Substitutions in a minibinder against a cupin domain-containing protein

The target, a cupin domain-containing protein: MGMYRIFAGSDGESHIEELKLADHPELGAMTNVSEVKVQEFEGTRNMPLHPLPERRLIIHLSGEVEITTSDGAKQIFRAGDVRLMDDVTGKGHAHVDLTPSEAVYIILTD

The starting design, a 72-residue minibinder: DSLKDEDQFLKIMEKGLRIAIKIIKKKIKKSKGNNGDLKEKLRRLKKILKEVREERKEVKKEMKKKDKDGDA

Folding the sequences together gives this model.
Amino acid sequence: MGMYRIFAGSDGESHIEELKLADHPELGAMTNVSEVKVQEFEGTRNMPLHPLPERRLIIHLSGEVEITTSDGAKQIFRAGDVRLMDDVTGKGHAHVDLTPSEAVYIILTD
Amino acid sequence: DSLKDEDQFLKIMEKGLRIAIKIIKKKIKKSKGNNGDLKEKLRRLKKILKEVREERKEVKKEMKKKDKDGDA
């Protein structure tokens, strides 16, 4: 299980970091789950840089998805990998489906 | 306290996984057969939930150890 956070820096660029849970006080600000969805994707998503309208915690169940941050970093997410999507401002991230995939989407509110 | 924040994150993951499992179990019940894909999805969800629960157990163990050693 690899856990990662995608976030917007003060410069408007997006970045990706490995979540070492003990080092991230922003995790304690997660107070509410507004929705949980189990999503299935055909493998056709190819999305340019975009921010998200809200924070999401995404748990991958199958397939391969590549996330690219605006600083040029890339990470492939597979079954058991987790990504906390915190890039609600700035340039955001790009998303490429490498295969069909399935994931749990946990929508977060403050 | 970083251990508290870690447990809160894992608690949110656990809650989300439990809800997802309930969703998939409902779909299996309604499927009336040919639900191998749904059963595989359920197996994957349960595996991840087990891993999250094991991690929470370790975090809580560390919190208990920290309390027993006293405050610095």
């Amino acid at each position: 299980m690899g856990m990662y956070r995608i976030f917007a820096g003060s410069d408007g660029e997006s970045h990706i970091e490995e979540l070492k849970l003990a080092d991230h006080p922003e995790l304690g600000a997660m107070t509410n789950v507004s929705e949980v969805k189990v999503q299935e994707f055909e493998g056709t998503r190819n999305m340019p840089l975009h921010p998200l309208p809200e924070r999401r915690l995404i748990i991958h169940l199958s397939g391969e998805v590549e996330i690219t941050t605006s600083d040029g970093a890339k990470q492939i997410f597979r079954a058991g990998d987790v990504r906390l999507m915190d890039d609600v401002t700035g340039k955001g991230h790009a998303h490429v489906d490498l295969t069909p995939s399935e994931a749990v989407y946990i929508i977060l509110t403050d | 306290d970083s251990l508290k924040d870690e447990d809160q994150f894992l608690k949110i993951m656990e809650k989300g996984l439990r809800i997802a499992i309930k969703i998939i179990k409902k779909k299996i019940k309604k499927s009336k057969g040919n639900n191998g894909d749904l059963k595989e999805k359920l197996r994957r969800l349960k595996k991840i939930l087990k891993e999250v629960r094991e991690e929470r157990k370790e975090v809580k163990k560390e919190m208990k150890k920290k309390d027993k050693d006293g405050d610095a």

The site is a largely hydrophobic stretch of the target's strands, including Val36, Val38, Ile59, Leu61, Val82 and Val104, bordered by helical turns around Leu21 and a loop carrying Met30. The binder meets it with two helices. All structures and binding effects here come from computation, and none is measured.

1. The model's output for glycine 16 to phenylalanine is severely impaired binding. Gly16, in the binder's first helix, only grazes the target's Val36, Val104 and Ile106, and with Phe16 the model cannot place the binder reliably. Those greasy neighbours might seem to invite a ring, but the helix probably lies too close to the strands to admit one.

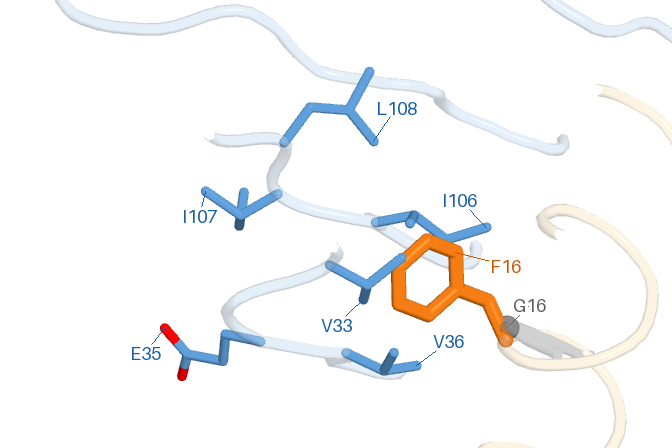
Glycine 16 to phenylalanine, overlaid on the earlier pose near Val36 and Ile106, with the old side chain gray, the new one orange and target residues blue. Dashes in these pictures mark polar contacts in a single prediction; some don't hold up in repeat predictions, and the text doesn't count them.

2. With methionine 13 to asparagine, predicted affinity is far lower than for the best design so far, still the starting one. Met13, on the first helix, rests against the target's Ile59 and Val82, while the mutant has no dependable binding arrangement. A short polar amide is likely a poor replacement for a long, flexible side chain among hydrocarbons.

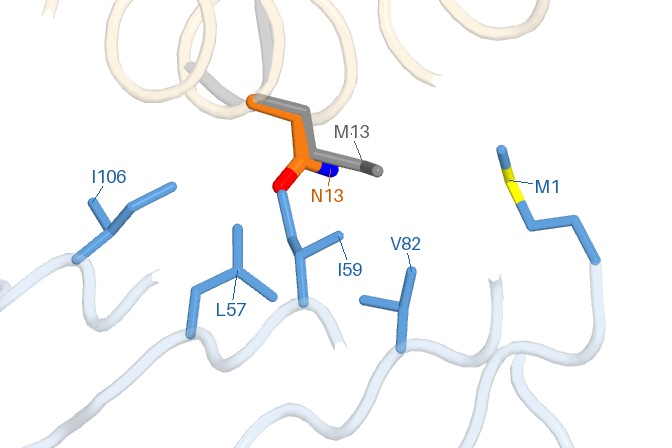
Methionine 13 to asparagine, overlaid on the earlier pose near the target's Ile59 and Val82.

3. The leucine 45 to phenylalanine mutant's predicted grip is much looser than before. Leu45, on the second helix, leans against the target's Leu61, and with Phe45 the model finds no convincing complex. Both side chains are hydrophobic, so the trouble is presumably the size and flat shape of the ring.

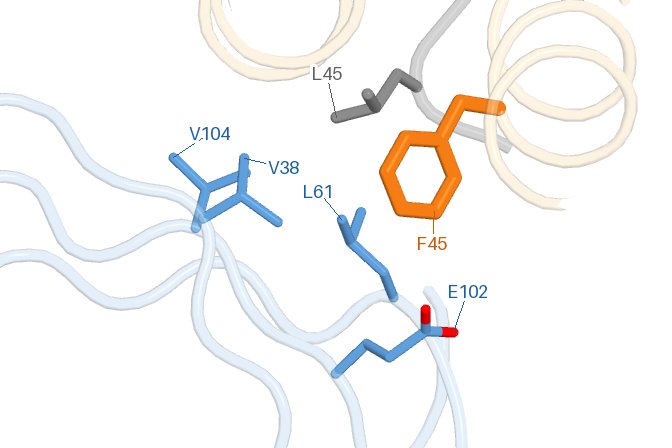
Leucine 45 to phenylalanine, with the target's Val38, Leu61 and Val104.

4. From what the model says, arginine 44 to asparagine likely diminishes binding. Arg44 reaches from the second helix to hydrogen-bond with the backbone of the target's Leu61, whereas Asn44 only brushes that residue. Asparagine can donate hydrogen bonds too, but it appears too short to make this one.

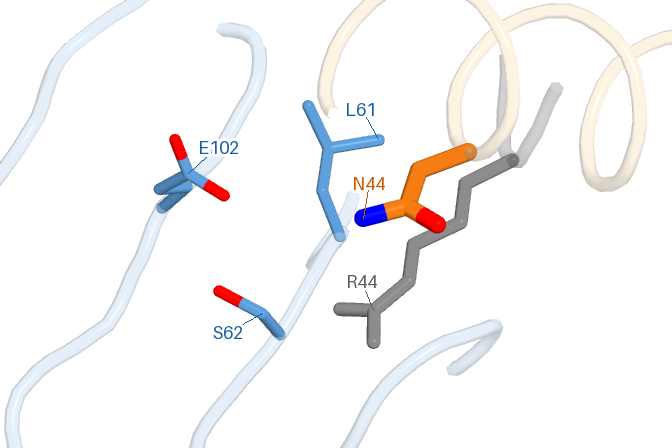
Arginine 44 to asparagine, with the target's Leu61, Ser62 and Glu102.

5. For aspartate 5 to phenylalanine, the computed call is little difference, and Asp5 stays. Near the start of the first helix, both side chains lie against the target's Pro25 and Gly28. Swapping an acid for a ring adds no partners, which suggests an exposed rim position with little chemical preference.

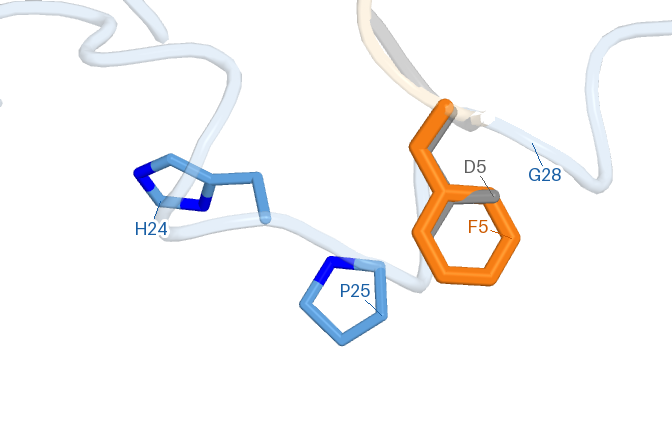
Aspartate 5 to phenylalanine, with the target's Pro25 and Gly28.

6. For isoleucine 12 to tyrosine, the model reports greatly impaired binding. Ile12 sits on the first helix against Met30 in the target's loop, and the Tyr12 mutant cannot be docked with any certainty. Tyrosine is longer and ends in a hydroxyl, so it may crowd the loop or bury a polar group without a partner.

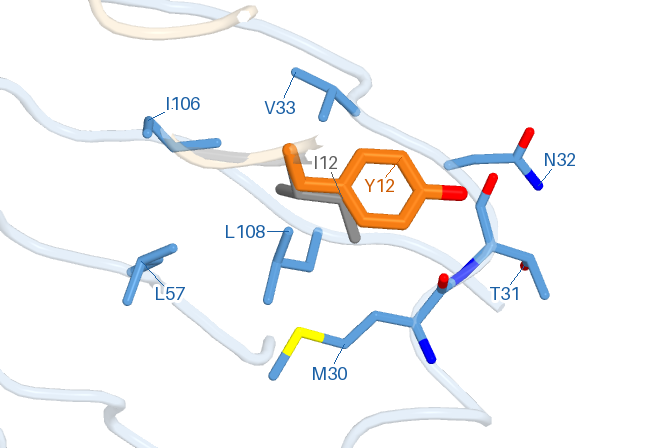
Isoleucine 12 to tyrosine, overlaid on the earlier pose near the target's Met30, Thr31 and Val33.

7. With glutamate 6 to glutamine, predicted affinity is higher, and this mutant becomes the best design so far. Glu6, on the first helix, contacts the target's Leu21. Gln6 keeps that contact and adds Ala22, while the binder's Ile12 picks up the target's Val33. Glutamine has nearly the same shape without the charge, which plausibly makes it easier to settle against nonpolar residues. The mutants that follow carry Gln6 unless it is itself replaced.

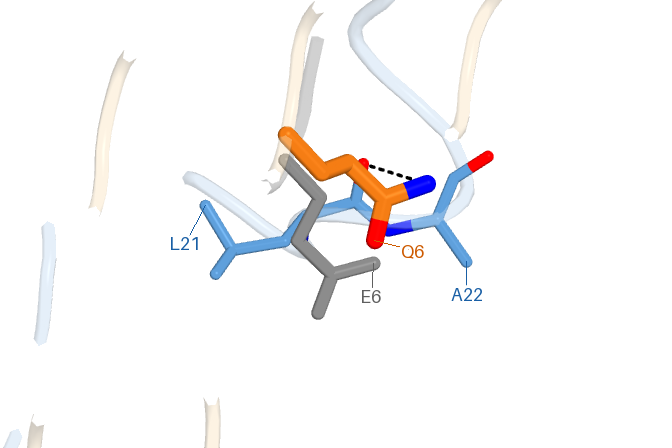
Glutamate 6 to glutamine, with the target's Leu21 and Ala22.

8. The isoleucine 23 to methionine mutant's modelled grip is about as tight as before, so Ile23 is kept. Either side chain, at this point on the first helix, only skims the target's Val36 and Val38. Methionine's extra reach finds nothing new, and one hydrophobic residue seems to serve as well as the other.

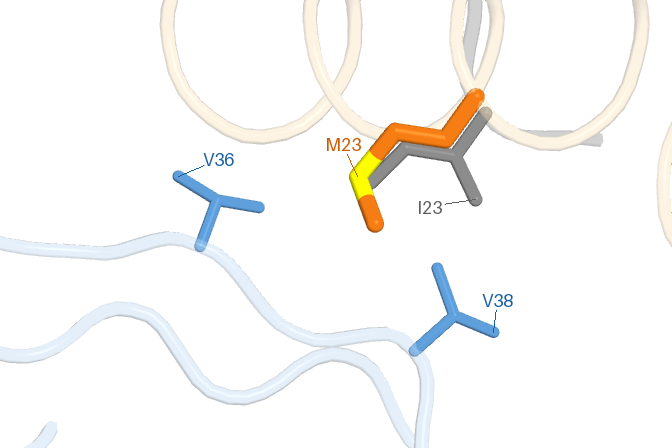
Isoleucine 23 to methionine, with the target's Val36 and Val38.

9. Going by the model, glutamine 6 to tyrosine likely diminishes binding a great deal. Gln6 fits against the target's Leu21 and Ala22, but Tyr6 leaves the binder's placement unresolved. Tyrosine is also neutral, so lacking a charge is evidently not enough. Taken together, the three residues tried here suggest a preference for something both uncharged and slender.

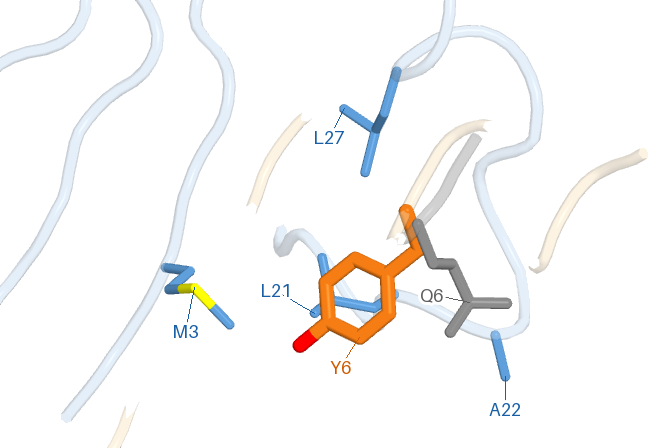
Glutamine 6 to tyrosine, overlaid on the earlier pose near the target's Leu21, Ala22 and Leu27.

10. For isoleucine 48 to phenylalanine, the predicted verdict is far worse. Ile48, on the second helix, lies against the target's Ile59 and Gly80, and so does Phe48. The contacts therefore do not explain the drop. One possibility is that the larger ring reaches the same partners only by straining the fit around it.

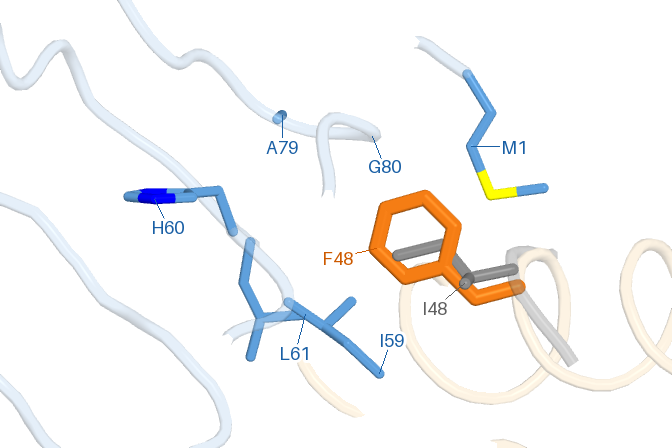
Isoleucine 48 to phenylalanine, with the target's Ile59, Leu61 and Gly80.

11. The model's output for isoleucine 24 to threonine is essentially unaltered binding, and Ile24 stays. On the first helix, Ile24 presses against the target's Val38, which the smaller, more polar Thr24 hardly reaches. The binder's Ile12 also loses the target's Val33, and its Lys41 no longer nestles against Glu102. These contacts seem to contribute little, a reason not to lean on Val33 to explain the gain from Gln6.

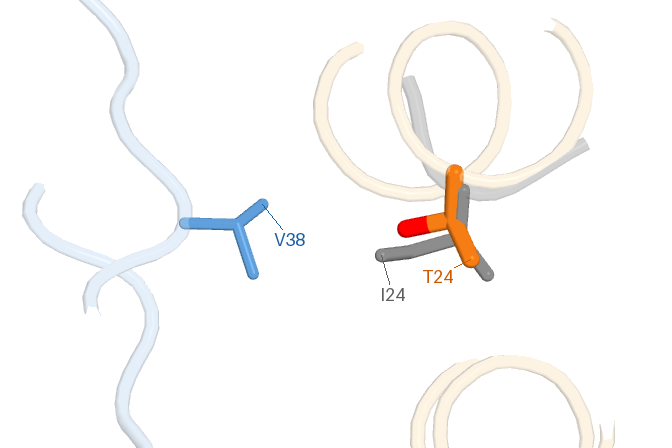
Isoleucine 24 to threonine, with the target's Val38.

12. With isoleucine 19 to leucine, computed affinity is lower than for the best design so far. Both isomers contact the target's Val36 from the first helix, so the contacts offer no explanation. Isoleucine branches closer to the backbone, and that shape may match the valine better.

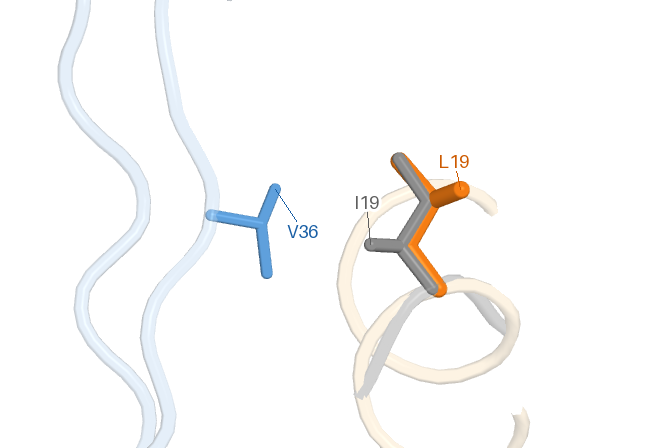
Isoleucine 19 to leucine, with the target's Val36.

13. The methionine 13 to glycine mutant's grip is predicted to be far looser. In the best design so far, Met13 rests on the target's Val82, and without that side chain the model settles on no trustworthy complex. Glycine can also destabilize a helix, but since asparagine fares badly too, the simplest shared explanation is lost hydrophobic filling.

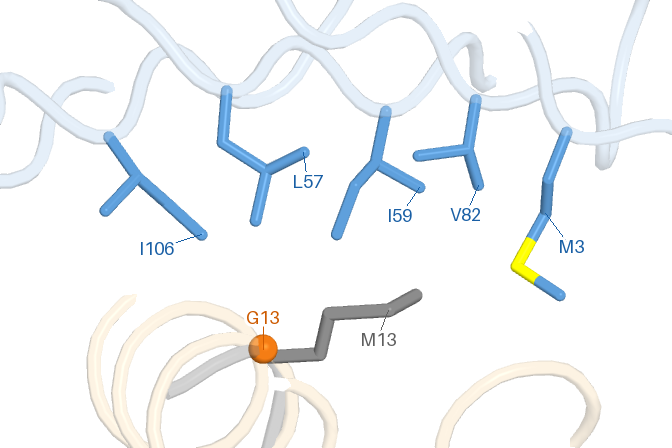
Methionine 13 to glycine, overlaid on the earlier pose near the target's Leu57, Ile59 and Val82.

14. According to the model, alanine 20 to arginine likely weakens binding sharply. Ala20 points its methyl group from the first helix at the target's Val104, while the Arg20 mutant has no well-defined bound position. A long, charged side chain probably finds neither room nor a partner in this close, nonpolar spot.

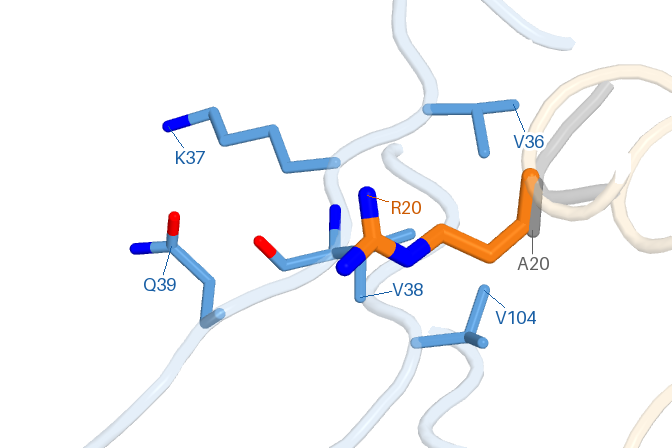
Alanine 20 to arginine, overlaid on the earlier pose near the target's Val36, Val38 and Val104.

15. For serine 2 to leucine, the modelled call is worse. Ser2, at the start of the first helix, makes only glancing contact with the target's Leu21 and Ala22, whereas Leu2 sits firmly against Ala22 and Pro25. The added contact does not account for the loss. Serine often stabilizes the beginning of a helix through hydrogen bonding, a role leucine could not take over.

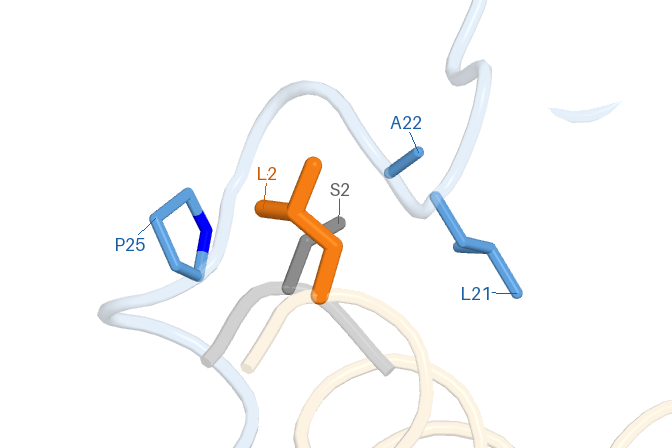
Serine 2 to leucine, with the target's Leu21, Ala22 and Pro25.

16. For alanine 20 to valine, the model returns impaired binding. Val20 keeps alanine's contact with the target's Val104 and adds Val38, and the binder's Met13 regains Ile59. Meanwhile the binder's Ile12, Ile24 and Lys41 lose close contact with Val33, Val38 and Glu102, respectively. The extra bulk may nudge the helix out of place. That would fit the heavier predicted penalty for arginine, and it suggests that position 20 needs to be small.

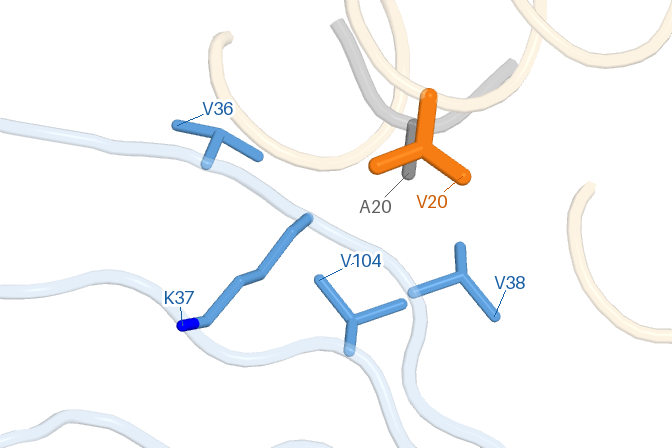
Alanine 20 to valine, with the target's Val36, Val38 and Val104.

17. With aspartate 37 to arginine, predicted affinity is higher, and this mutant becomes the best design so far. Neither residue, on the second helix, holds a lasting contact with the target, though the binder's distant Gln8 gains a close contact with the target's Met30. The contacts give no direct explanation. Trading a negative charge for a positive one may suit the target's acidic Glu40 and Glu102, which pair with the binder's nearby Lys41.

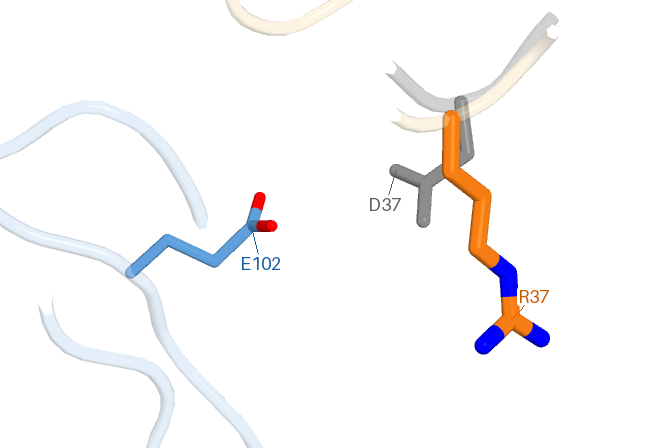
Aspartate 37 to arginine, with the target's Glu102.

The best design overall carries glutamate 6 to glutamine and aspartate 37 to arginine. It is predicted to bind far better than the starting design, and its interface is modelled with confidence.

Its sequence: DSLKDQDQFLKIMEKGLRIAIKIIKKKIKKSKGNNGRLKEKLRRLKKILKEVREERKEVKKEMKKKDKDGDA

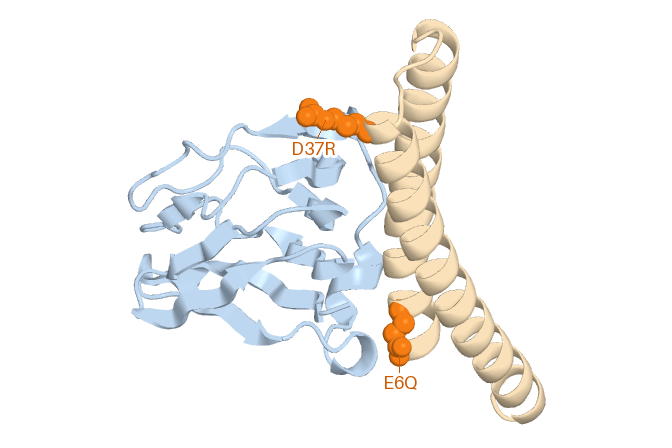
The final complex, with the target pale blue, the binder pale orange and the substituted side chains, Gln6 and Arg37, as orange spheres.

For this target, the predictions favor a hydrophobic binder face with closely matched side-chain sizes. On the first helix, that means Ile12 against the target's Met30 loop, a long nonpolar Met13 on Val82, Ile19 on Val36, and very small residues at 16 and 20, where the helix approaches the strands. On the second, it means aliphatic Leu45 on the target's Leu61 and Ile48 on Ile59 and Gly80. The binder's Phe9 lies among the target's Leu19, Leu21, Leu27, Met30 and Leu57 and looks like an anchor, although no mutant tests it.

Around that core, the predictions favor a small polar Ser2, a neutral, slender Gln6 beside the target's Leu21 and Ala22, and Arg44 long enough to reach the backbone of Leu61. They also prefer arginine to aspartate at 37, near the salt bridges from the binder's Lys41 to the target's Glu40 and Glu102. Binder positions 5, 23 and 24 each tolerate the one substitution tried. What the predictions disfavor is an aromatic ring at 6, 12, 16, 45 or 48, added bulk at 20, and shorter side chains at 13 or 44.